The target is 2,3,4,5-tetrahydropyridine-2,6-dicarboxylate N-acetyltransferase.

Target sequence: MTIRSVHNISPQLGERVYIDSAATVIGDVTLGDDVSVWPGAVIRGDLLPIKVGHRSNVQDNSVLHTTHKSKFNPDGWPLTIGDDVVIGHRAVLHGCVVGDRVLIGIGAIVNDGAVVEDEVIVGAGCLVPPGKVLESGFVYVGNPCKVLRPITEVEREFFSYSAGNYVRLKDRYLAGGE

Starting minibinder sequence: GDDDELSDEDLKMLKALIREQKEQIREQDGEQREIYEKFSEDRLEMYKDTFDLTPEQVREVYESV

Backbone model:
Amino acid sequence: MTIRSVHNISPQLGERVYIDSAATVIGDVTLGDDVSVWPGAVIRGDLLPIKVGHRSNVQDNSVLHTTHKSKFNPDGWPLTIGDDVVIGHRAVLHGCVVGDRVLIGIGAIVNDGAVVEDEVIVGAGCLVPPGKVLESGFVYVGNPCKVLRPITEVEREFFSYSAGNYVRLKDRYLAGGE
Amino acid sequence: GDDDELSDEDLKMLKALIREQKEQIREQDGEQREIYEKFSEDRLEMYKDTFDLTPEQVREVYESV
């Protein structure tokens, strides 16, 4: 089933959320308004909570998961993703914090304890090591990731524009579905 | 077909992004230019998805700037 409970906890969906029939959303997951989850994406909230803010999108075959509490991390690594975040195809976000207005490139990996601040571009295939802080206003590339340059004014405008395009796209999917 | 064309707003945004990418590549030399070129290529793949374009449409816009 596309949307499943675990331990009697079911995902909580905001208004106008689109979840493709080939996507999987499990357990303690909160999706904000106008969130979209695309074919093959997996959001599995069976250990700690996963939150995805308004107008954000989880693109095809991306994986969102968490790390349980342990003596090395007594609070565990839940997953929090802000508003207007574009999560590119085949990305992995695991136990991290992502702010608002962020672009996560195709195939990027963001590891436990990492913090991606607001208005950051994470390049395609970039690996963000555990615990790394990506400071607001920069482009990061590479494995492991390194600062490439500051974002430009056009790129700063593009965050909300890009997220908005996905909101309009998923609205067409919701309407075309009957 | 008719639906291959971007809206005026989408086209303006895409052109602005591409124009900046080209300028930033021109400002780099050596290995740094190669890094910027790869980033630009990867971003163009994302723009294809964002604007729902074919590879040919992206190339046409890229060359028009």

All structures and rankings here are computed predictions, and none was checked by experiment.

## Candidate 1: Q32M/F39R/D42P

These substitutions lay in the binder's second helix, where Gln32 grazed target Leu148, Phe39 sat against target Ile121, Val139, Val141 and Leu148, and Asp42 rested on target Ala124. The candidate ranked far worse than the starting design, which served as the first template. No reliable complex emerged. A charge on a hydrophobic patch and a proline within a helix are both plausible causes.

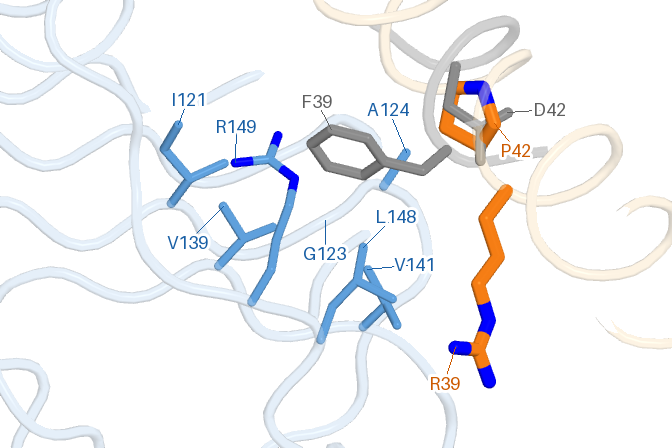
F39R and D42P, with old side chains in gray, new ones in orange, and target residues including Ile121, Ala124, Val139 and Leu148 in blue. Here and below, any dashes link polar atoms that lie close in one sampled model; a bond that most other predictions lack is treated as absent in the text.

## Candidate 2: L17R/R43F

Leu17, in the binder's first helix, lay against target Val154 and Phe158, while Arg43, in the second, brushed target Leu103, Ile121 and Phe158. Predicted affinity fell sharply.

Arg17 formed a salt bridge with target Glu155 but left Phe158, and Phe43 settled against target Leu103 and Phe158. Binder Phe39 lost target Val141 and Leu148, and binder Thr50 lost Phe158. The new contacts apparently could not make up for the disturbed hydrophobic packing.

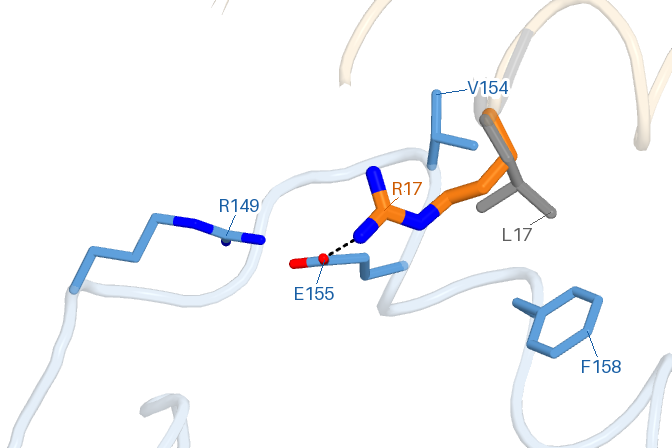
L17R beside target Arg149, Val154, Glu155 and Phe158.

## Candidate 3: Y36Q/T50A

In the second helix, Tyr36 leaned on target Leu148 and Arg149. Thr50 contacted target Phe158, Ser162 and Asn165, with a backbone hydrogen bond to the last. Replacing both gave a much worse ranking, and the binder could not be placed with confidence. Removing packing surface at two distant points along the helix may have loosened its hold.

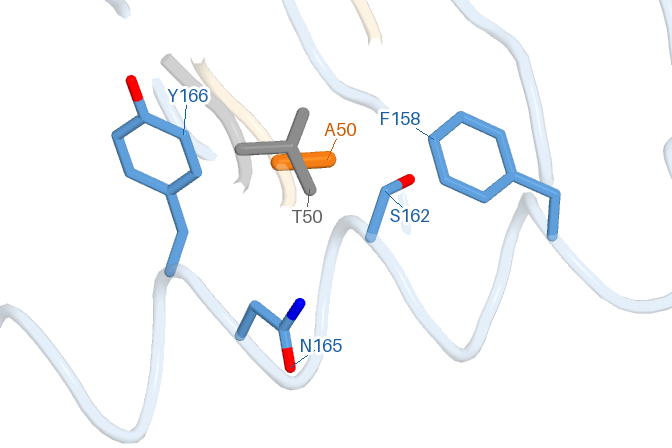
T50A with target Phe158, Ser162, Asn165 and Tyr166.

## Candidate 4: Q24W/T50H

Aromatic rings replaced first-helix Gln24, which lay against target Arg149 and hydrogen-bonded to it, and Thr50, which met target Phe158, Ser162 and Asn165. Predicted affinity was far lower, and the binding orientation was uncertain. Either ring may have been too bulky for a site that had held a smaller polar side chain.

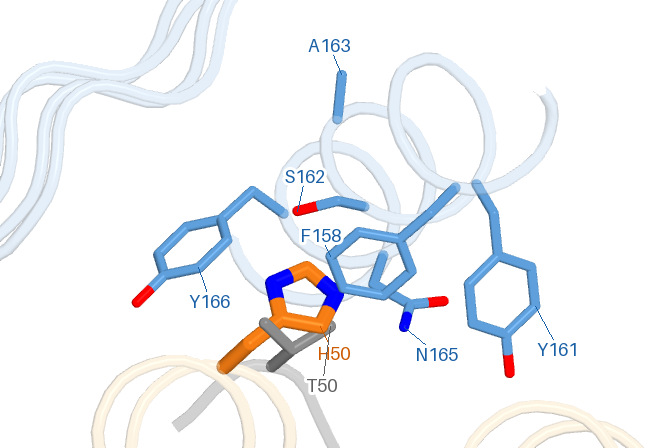
T50H among target residues including Phe158, Tyr161, Ser162 and Asn165.

## Candidate 5: D10H/F39V/D42M

Asp10 of the first helix held target Tyr161 through hydrogen bonding and packing. Phe39 covered the target's hydrophobic patch around Val139, and Asp42 met target Ala124. This combination ranked far below the template and yielded no dependable pose. Valine is hydrophobic, but it is shorter than phenylalanine and less suited to a helix, so it may have left the patch uncovered. Losing either aspartate could also have mattered.

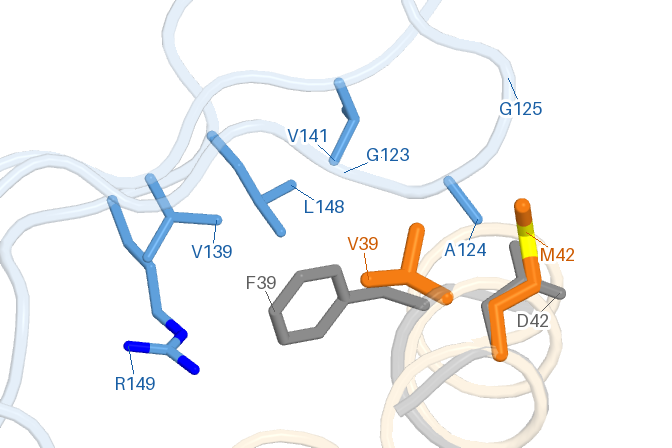
F39V and D42M, overlaid on the template's pose, near target Ala124, Val139, Val141 and Leu148.

## Candidate 6: E20V/D42S/T50A

Glu20, in the first helix, touched target Thr152 and Val154 and hydrogen-bonded to the threonine. Asp42 adjoined target Ala124, and Thr50 lay against target Phe158, Ser162 and Asn165. The candidate ranked worse.

Val20 kept the packing without the hydrogen bond, and Ser42 scarcely reached Ala124. Ala50 retained only Phe158 and the backbone bond to Asn165. Binder Gln24 also lost its hydrogen bond to target Arg149. These losses probably outweighed new packing by binder Leu17 on target Glu155 and binder Phe39 on target Gly123.

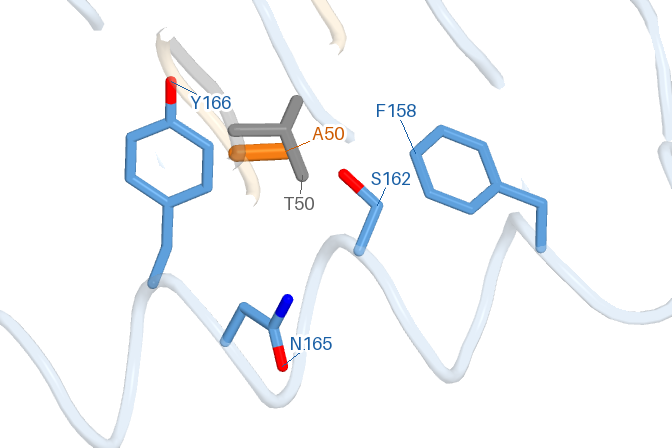
T50A facing target Phe158, Ser162, Asn165 and Tyr166.

## Candidate 7: E45V

Glu45, in the second helix, made only glancing contact with Ile106 in a target loop. With valine there, predicted affinity rose, and this candidate became the template.

Val45 itself still only grazed Ile106, but its binder neighbour Met46 now packed against that residue. Exchanging a carboxylate for a small hydrophobic group likely suited this nonpolar spot and helped the adjacent methionine settle.

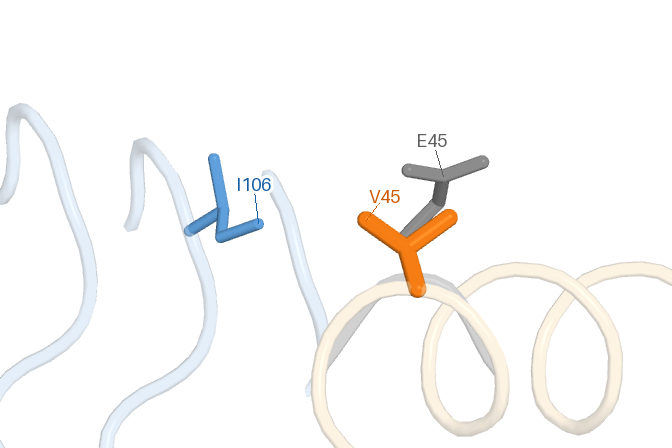
E45V next to target Ile106.

## Candidate 8: D42I

On the template carrying Val45, binder Asp42 still rested on target Ala124. Isoleucine alone made the ranking far worse. Ile42 hardly reached the alanine, and no other contact changed, so the contacts do not explain the size of the drop. A side chain branched close to the backbone may fit poorly against this target loop.

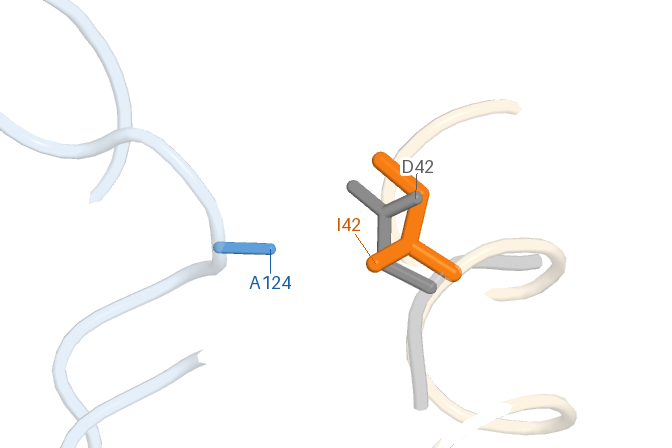
D42I next to target Ala124.

## Candidate 9: T50A

This substitution, now made alone, shortened the binder threonine that touched target Phe158, Ser162 and Asn165. Predicted affinity was lower than the template's.

Ala50 preserved the backbone hydrogen bond to Asn165, which needs no particular side chain, but gave up the packing. That loss is the likely cost, despite added contacts from binder Leu17 to target Glu155 and binder Val45 to target Ile106.

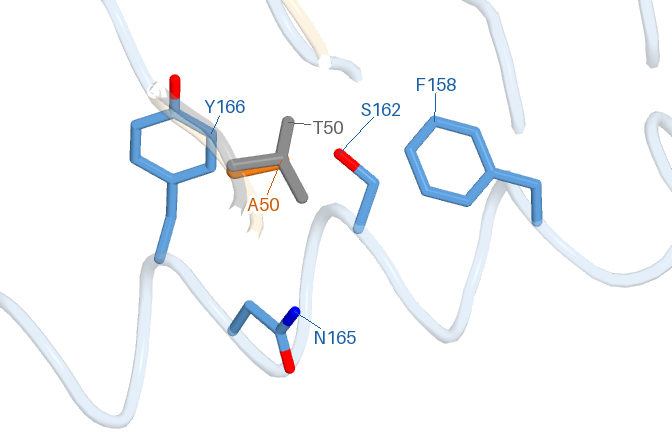
T50A and the surrounding target residues Phe158, Ser162, Asn165 and Tyr166.

## Candidate 10: M13Q/L17F

Both first-helix positions faced a target helix, Met13 meeting its Phe158 and Tyr161, and Leu17 its Val154 and Phe158. The pair of substitutions ranked much worse.

Gln13 kept only Tyr161, and Phe17 merely skimmed target Val154 and Glu155. Binder Glu9, Ala16 and Thr50 also lost packing on that helix, although binder Gln21 and Arg43 gained contacts with target Glu155 and Leu103, respectively. A polar amide and a rigid ring probably matched the surface around Phe158 less well than flexible hydrophobic chains had.

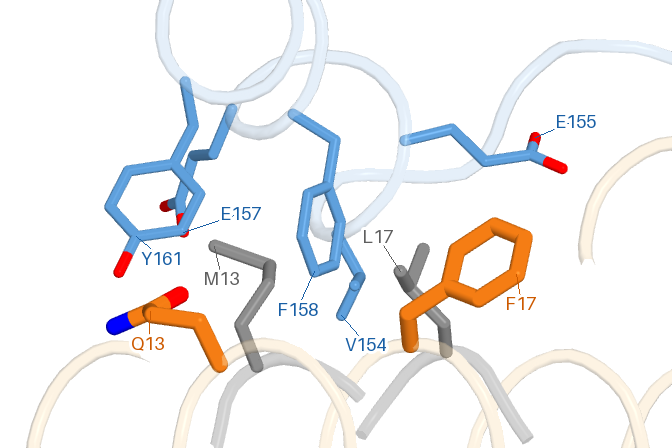
M13Q and L17F opposite target Val154, Glu155, Glu157, Phe158 and Tyr161.

## Candidate 11: S7P/R43Q/T50A

Ser7 lay in a binder loop with no lasting target contact. Arg43 brushed target Leu103 and Phe158, and Thr50 sat against target Phe158, Ser162 and Asn165. The candidate ranked better, and all three substitutions entered the template.

Pro7 stayed clear of the target, Gln43 grazed target Leu103 and Ile121, and Ala50 held Phe158 and the backbone bond to Asn165. Target Glu155 gained packing from binder Leu17 and a hydrogen bond from binder Gln21, while target Tyr161 lost some contact with binder Glu9 and Asp10.

Because T50A alone had ranked worse, the gain probably came from the other substitutions or from the combination. Proline may stiffen the loop before the first helix, and glutamine removes a charge near hydrophobic target residues.

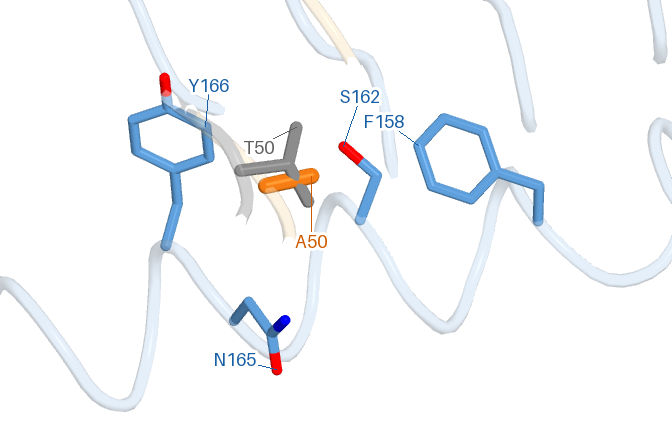
T50A shown with target Phe158, Ser162, Asn165 and Tyr166.

## Candidate 12: Y47P

Tyr47, in the second helix, lay against target Phe158. Proline there caused a steep fall in predicted affinity, with no trustworthy placement of the binder. It removed both an aromatic ring and the backbone amide hydrogen that a helix relies on, so it probably damaged the contact and its scaffold together.

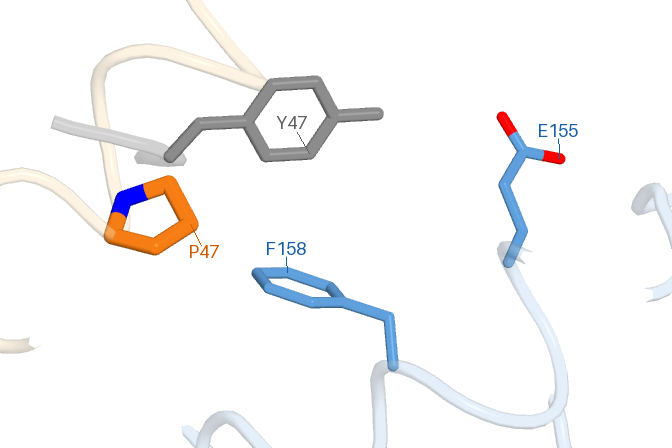
Y47P, overlaid on the template's pose, near target Glu155 and Phe158.

## Candidate 13: Y36S/V45A

In this template, binder Tyr36 covered target Leu148 and Arg149 and hydrogen-bonded to the Leu148 backbone, while Val45 lightly touched target Ile106. Shrinking both left predicted affinity far lower.

Ser36 only grazed Leu148, and Ala45 made no persistent contact. Binder Glu20 regained its hydrogen bond to target Thr152, but binder Gln21 lost its bond to target Glu155. Serine keeps a hydroxyl yet lacks tyrosine's reach and flat surface, a likely handicap, though V45A may share the blame.

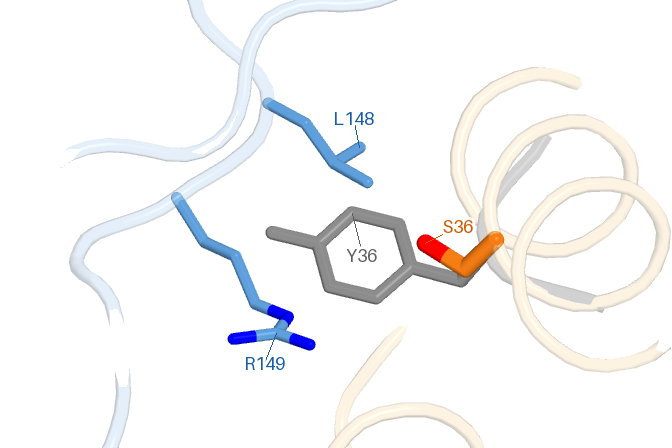
Y36S beside target Leu148 and Arg149.

## Candidate 14: I35E/S40L

In the second helix, Ile35 skimmed target Val141 and Leu148, and Ser40 had no regular partner on the target. Predicted affinity was higher, so both substitutions were carried forward.

Glu35 formed a salt bridge with target Lys146, whereas Leu40 remained off the interface. Binder Gln24 recovered its hydrogen bond to target Arg149, and binder Met13 and Phe39 added target Glu157 and Gly123, respectively. Binder Glu20 lost its packing, and Gln21 its bond to target Glu155. The charge pair is an appealing explanation, but leucine also favors a helix more than serine does, and neither substitution was tested alone.

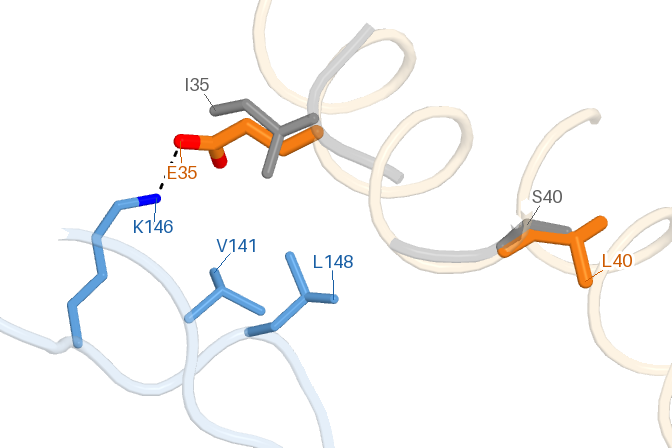
I35E and S40L with target Val141, Lys146 and Leu148.

## Candidate 15: D49M/F51I/D52W

Near the end of the second helix, Asp49 hydrogen-bonded to target His89, and Phe51 contacted target Phe158 and Tyr161. Asp52, in the following loop, just reached target Arg172. The candidate ranked far worse.

Met49 touched His89 without a hydrogen bond, Ile51 lost Tyr161, and Trp52 lay on target Asn165 and Leu169. Binder Glu20 regained target Thr152 and Val154, while binder Met13 lost target Glu157. The added hydrophobic surface seemingly could not replace a specific polar bond and aromatic packing.

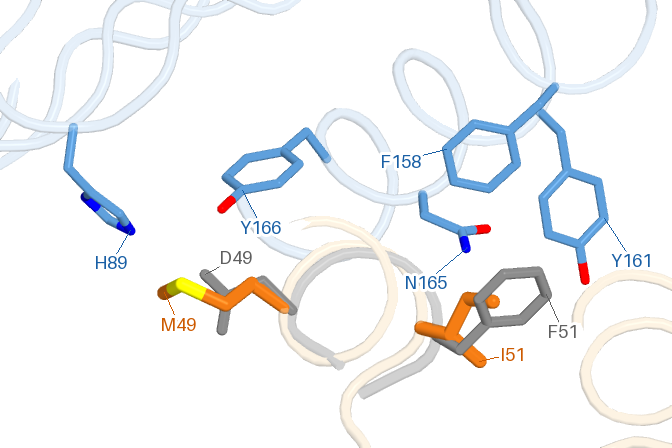
F51I and D49M with target His89, Phe158, Tyr161, Asn165 and Tyr166.

## Candidate 16: Q21H/E35Y/Y36D

Binder Gln21 now hydrogen-bonded to target Arg149, Glu35 paired with target Lys146, and Tyr36 engaged target Leu148 and Arg149. Predicted affinity fell a long way, and no convincing complex formed. All three substitutions faced the same stretch of target strand, so its hydrogen bonding, charge pairing and ring packing were probably weakened at once.

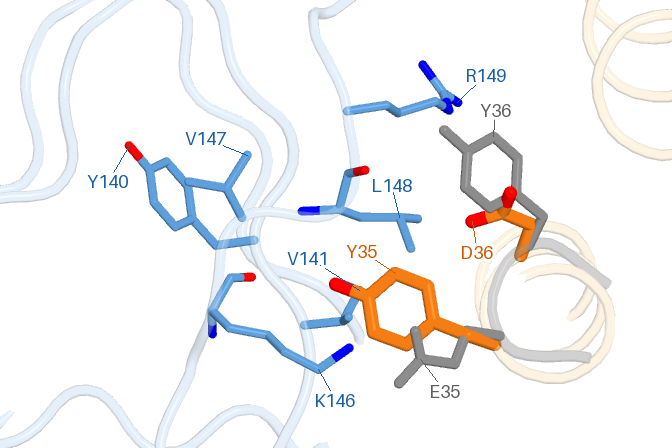
E35Y and Y36D, overlaid on the template's pose, near target Val141, Lys146, Leu148 and Arg149.

## Candidate 17: Q21F/Q24G/Y47M

Both first-helix glutamines hydrogen-bonded to target Arg149, and binder Tyr47 met target Phe158. The result ranked far below the template, with the binder's position unresolved. Neither phenylalanine nor glycine offers a side-chain oxygen to arginine, and glycine tends to loosen helices. Those effects, or the loss of the tyrosine ring, could account for the drop.

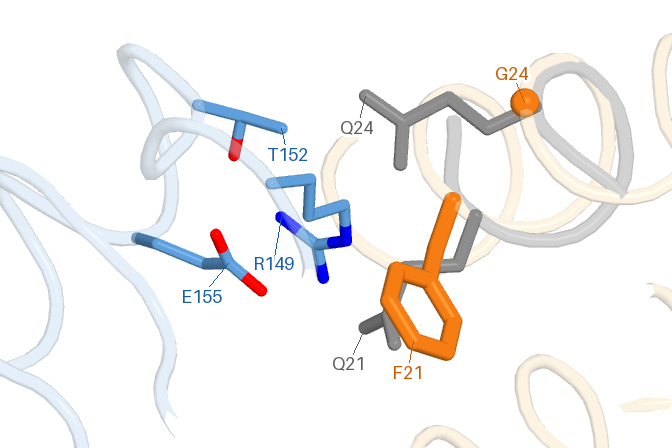
Q24G and Q21F, overlaid on the template's pose, near target Arg149, Thr152 and Glu155.

## Candidate 18: Q24V/E35K

Binder Gln24 and Glu35 each had a positively charged target partner, Arg149 and Lys146 respectively. Predicted affinity was much lower after the substitutions, and the modelled pose was unreliable. Valine's side chain cannot hydrogen-bond to the arginine, and lysine would be expected to repel Lys146, though their separate costs are unknown.

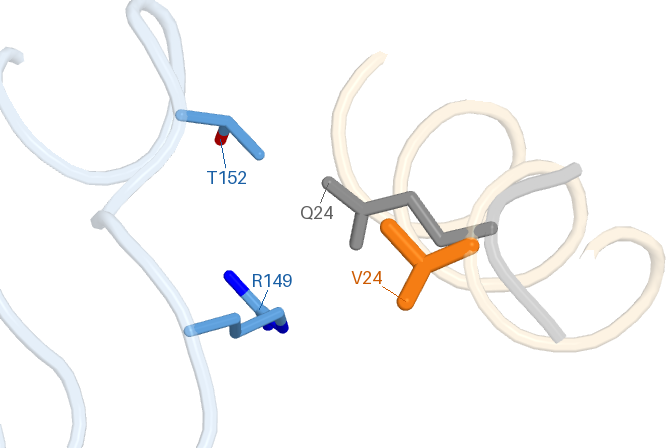
Q24V, overlaid on the template's pose, near target Arg149 and Thr152.

## The final design and what the predictions favor

Candidate 14 was the best overall. It carried S7P/I35E/S40L/R43Q/E45V/T50A, ranked far better than the starting design, and had a confidently predicted interface.

Final sequence: GDDDELPDEDLKMLKALIREQKEQIREQDGEQREEYEKFLEDQLVMYKDAFDLTPEQVREVYESV

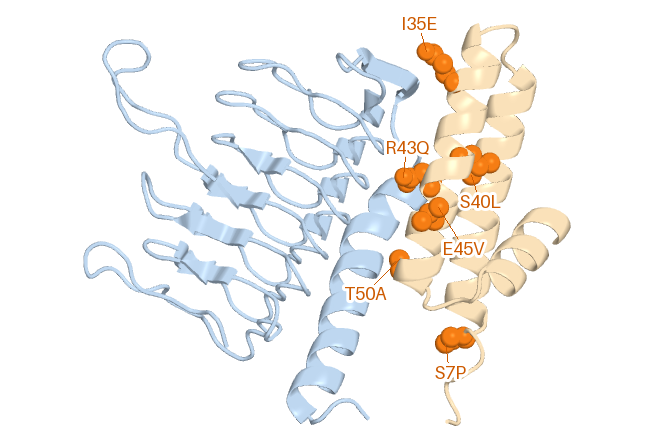
The whole final complex, with the target in pale blue, the binder in pale orange, and side chains that differ from the start as orange spheres.

The predictions favored hydrophobic coverage of two target surfaces. The helix bearing Val154, Phe158 and Tyr161 was met by flexible nonpolar chains at binder Met13 and Leu17 and by aromatic rings at binder Tyr47 and Phe51. The strand surface around Ile121, Val139 and Leu148 was met by the rings of binder Phe39 and Tyr36, the latter also hydrogen-bonding to the target backbone. Most evidence for these preferences came from combined substitutions.

Around those surfaces, the better-ranked binders offered matched polar partners: Asp10 for target Tyr161, Gln21 and Gln24 for target Arg149, Glu35 for target Lys146, and Asp49 for target His89. Single substitutions in the binder favored valine over glutamate at 45, aspartate over isoleucine at 42, and threonine over alanine at 50, so restoring Thr50 would be worth testing.

The predictions argued against proline within the second helix, smaller replacements for the interface aromatics, and charged or polar groups at binder positions 13, 17 and 39. Candidates that gave up the partners of target Arg149, Lys146 or His89 also ranked worse, even where they added hydrophobic bulk.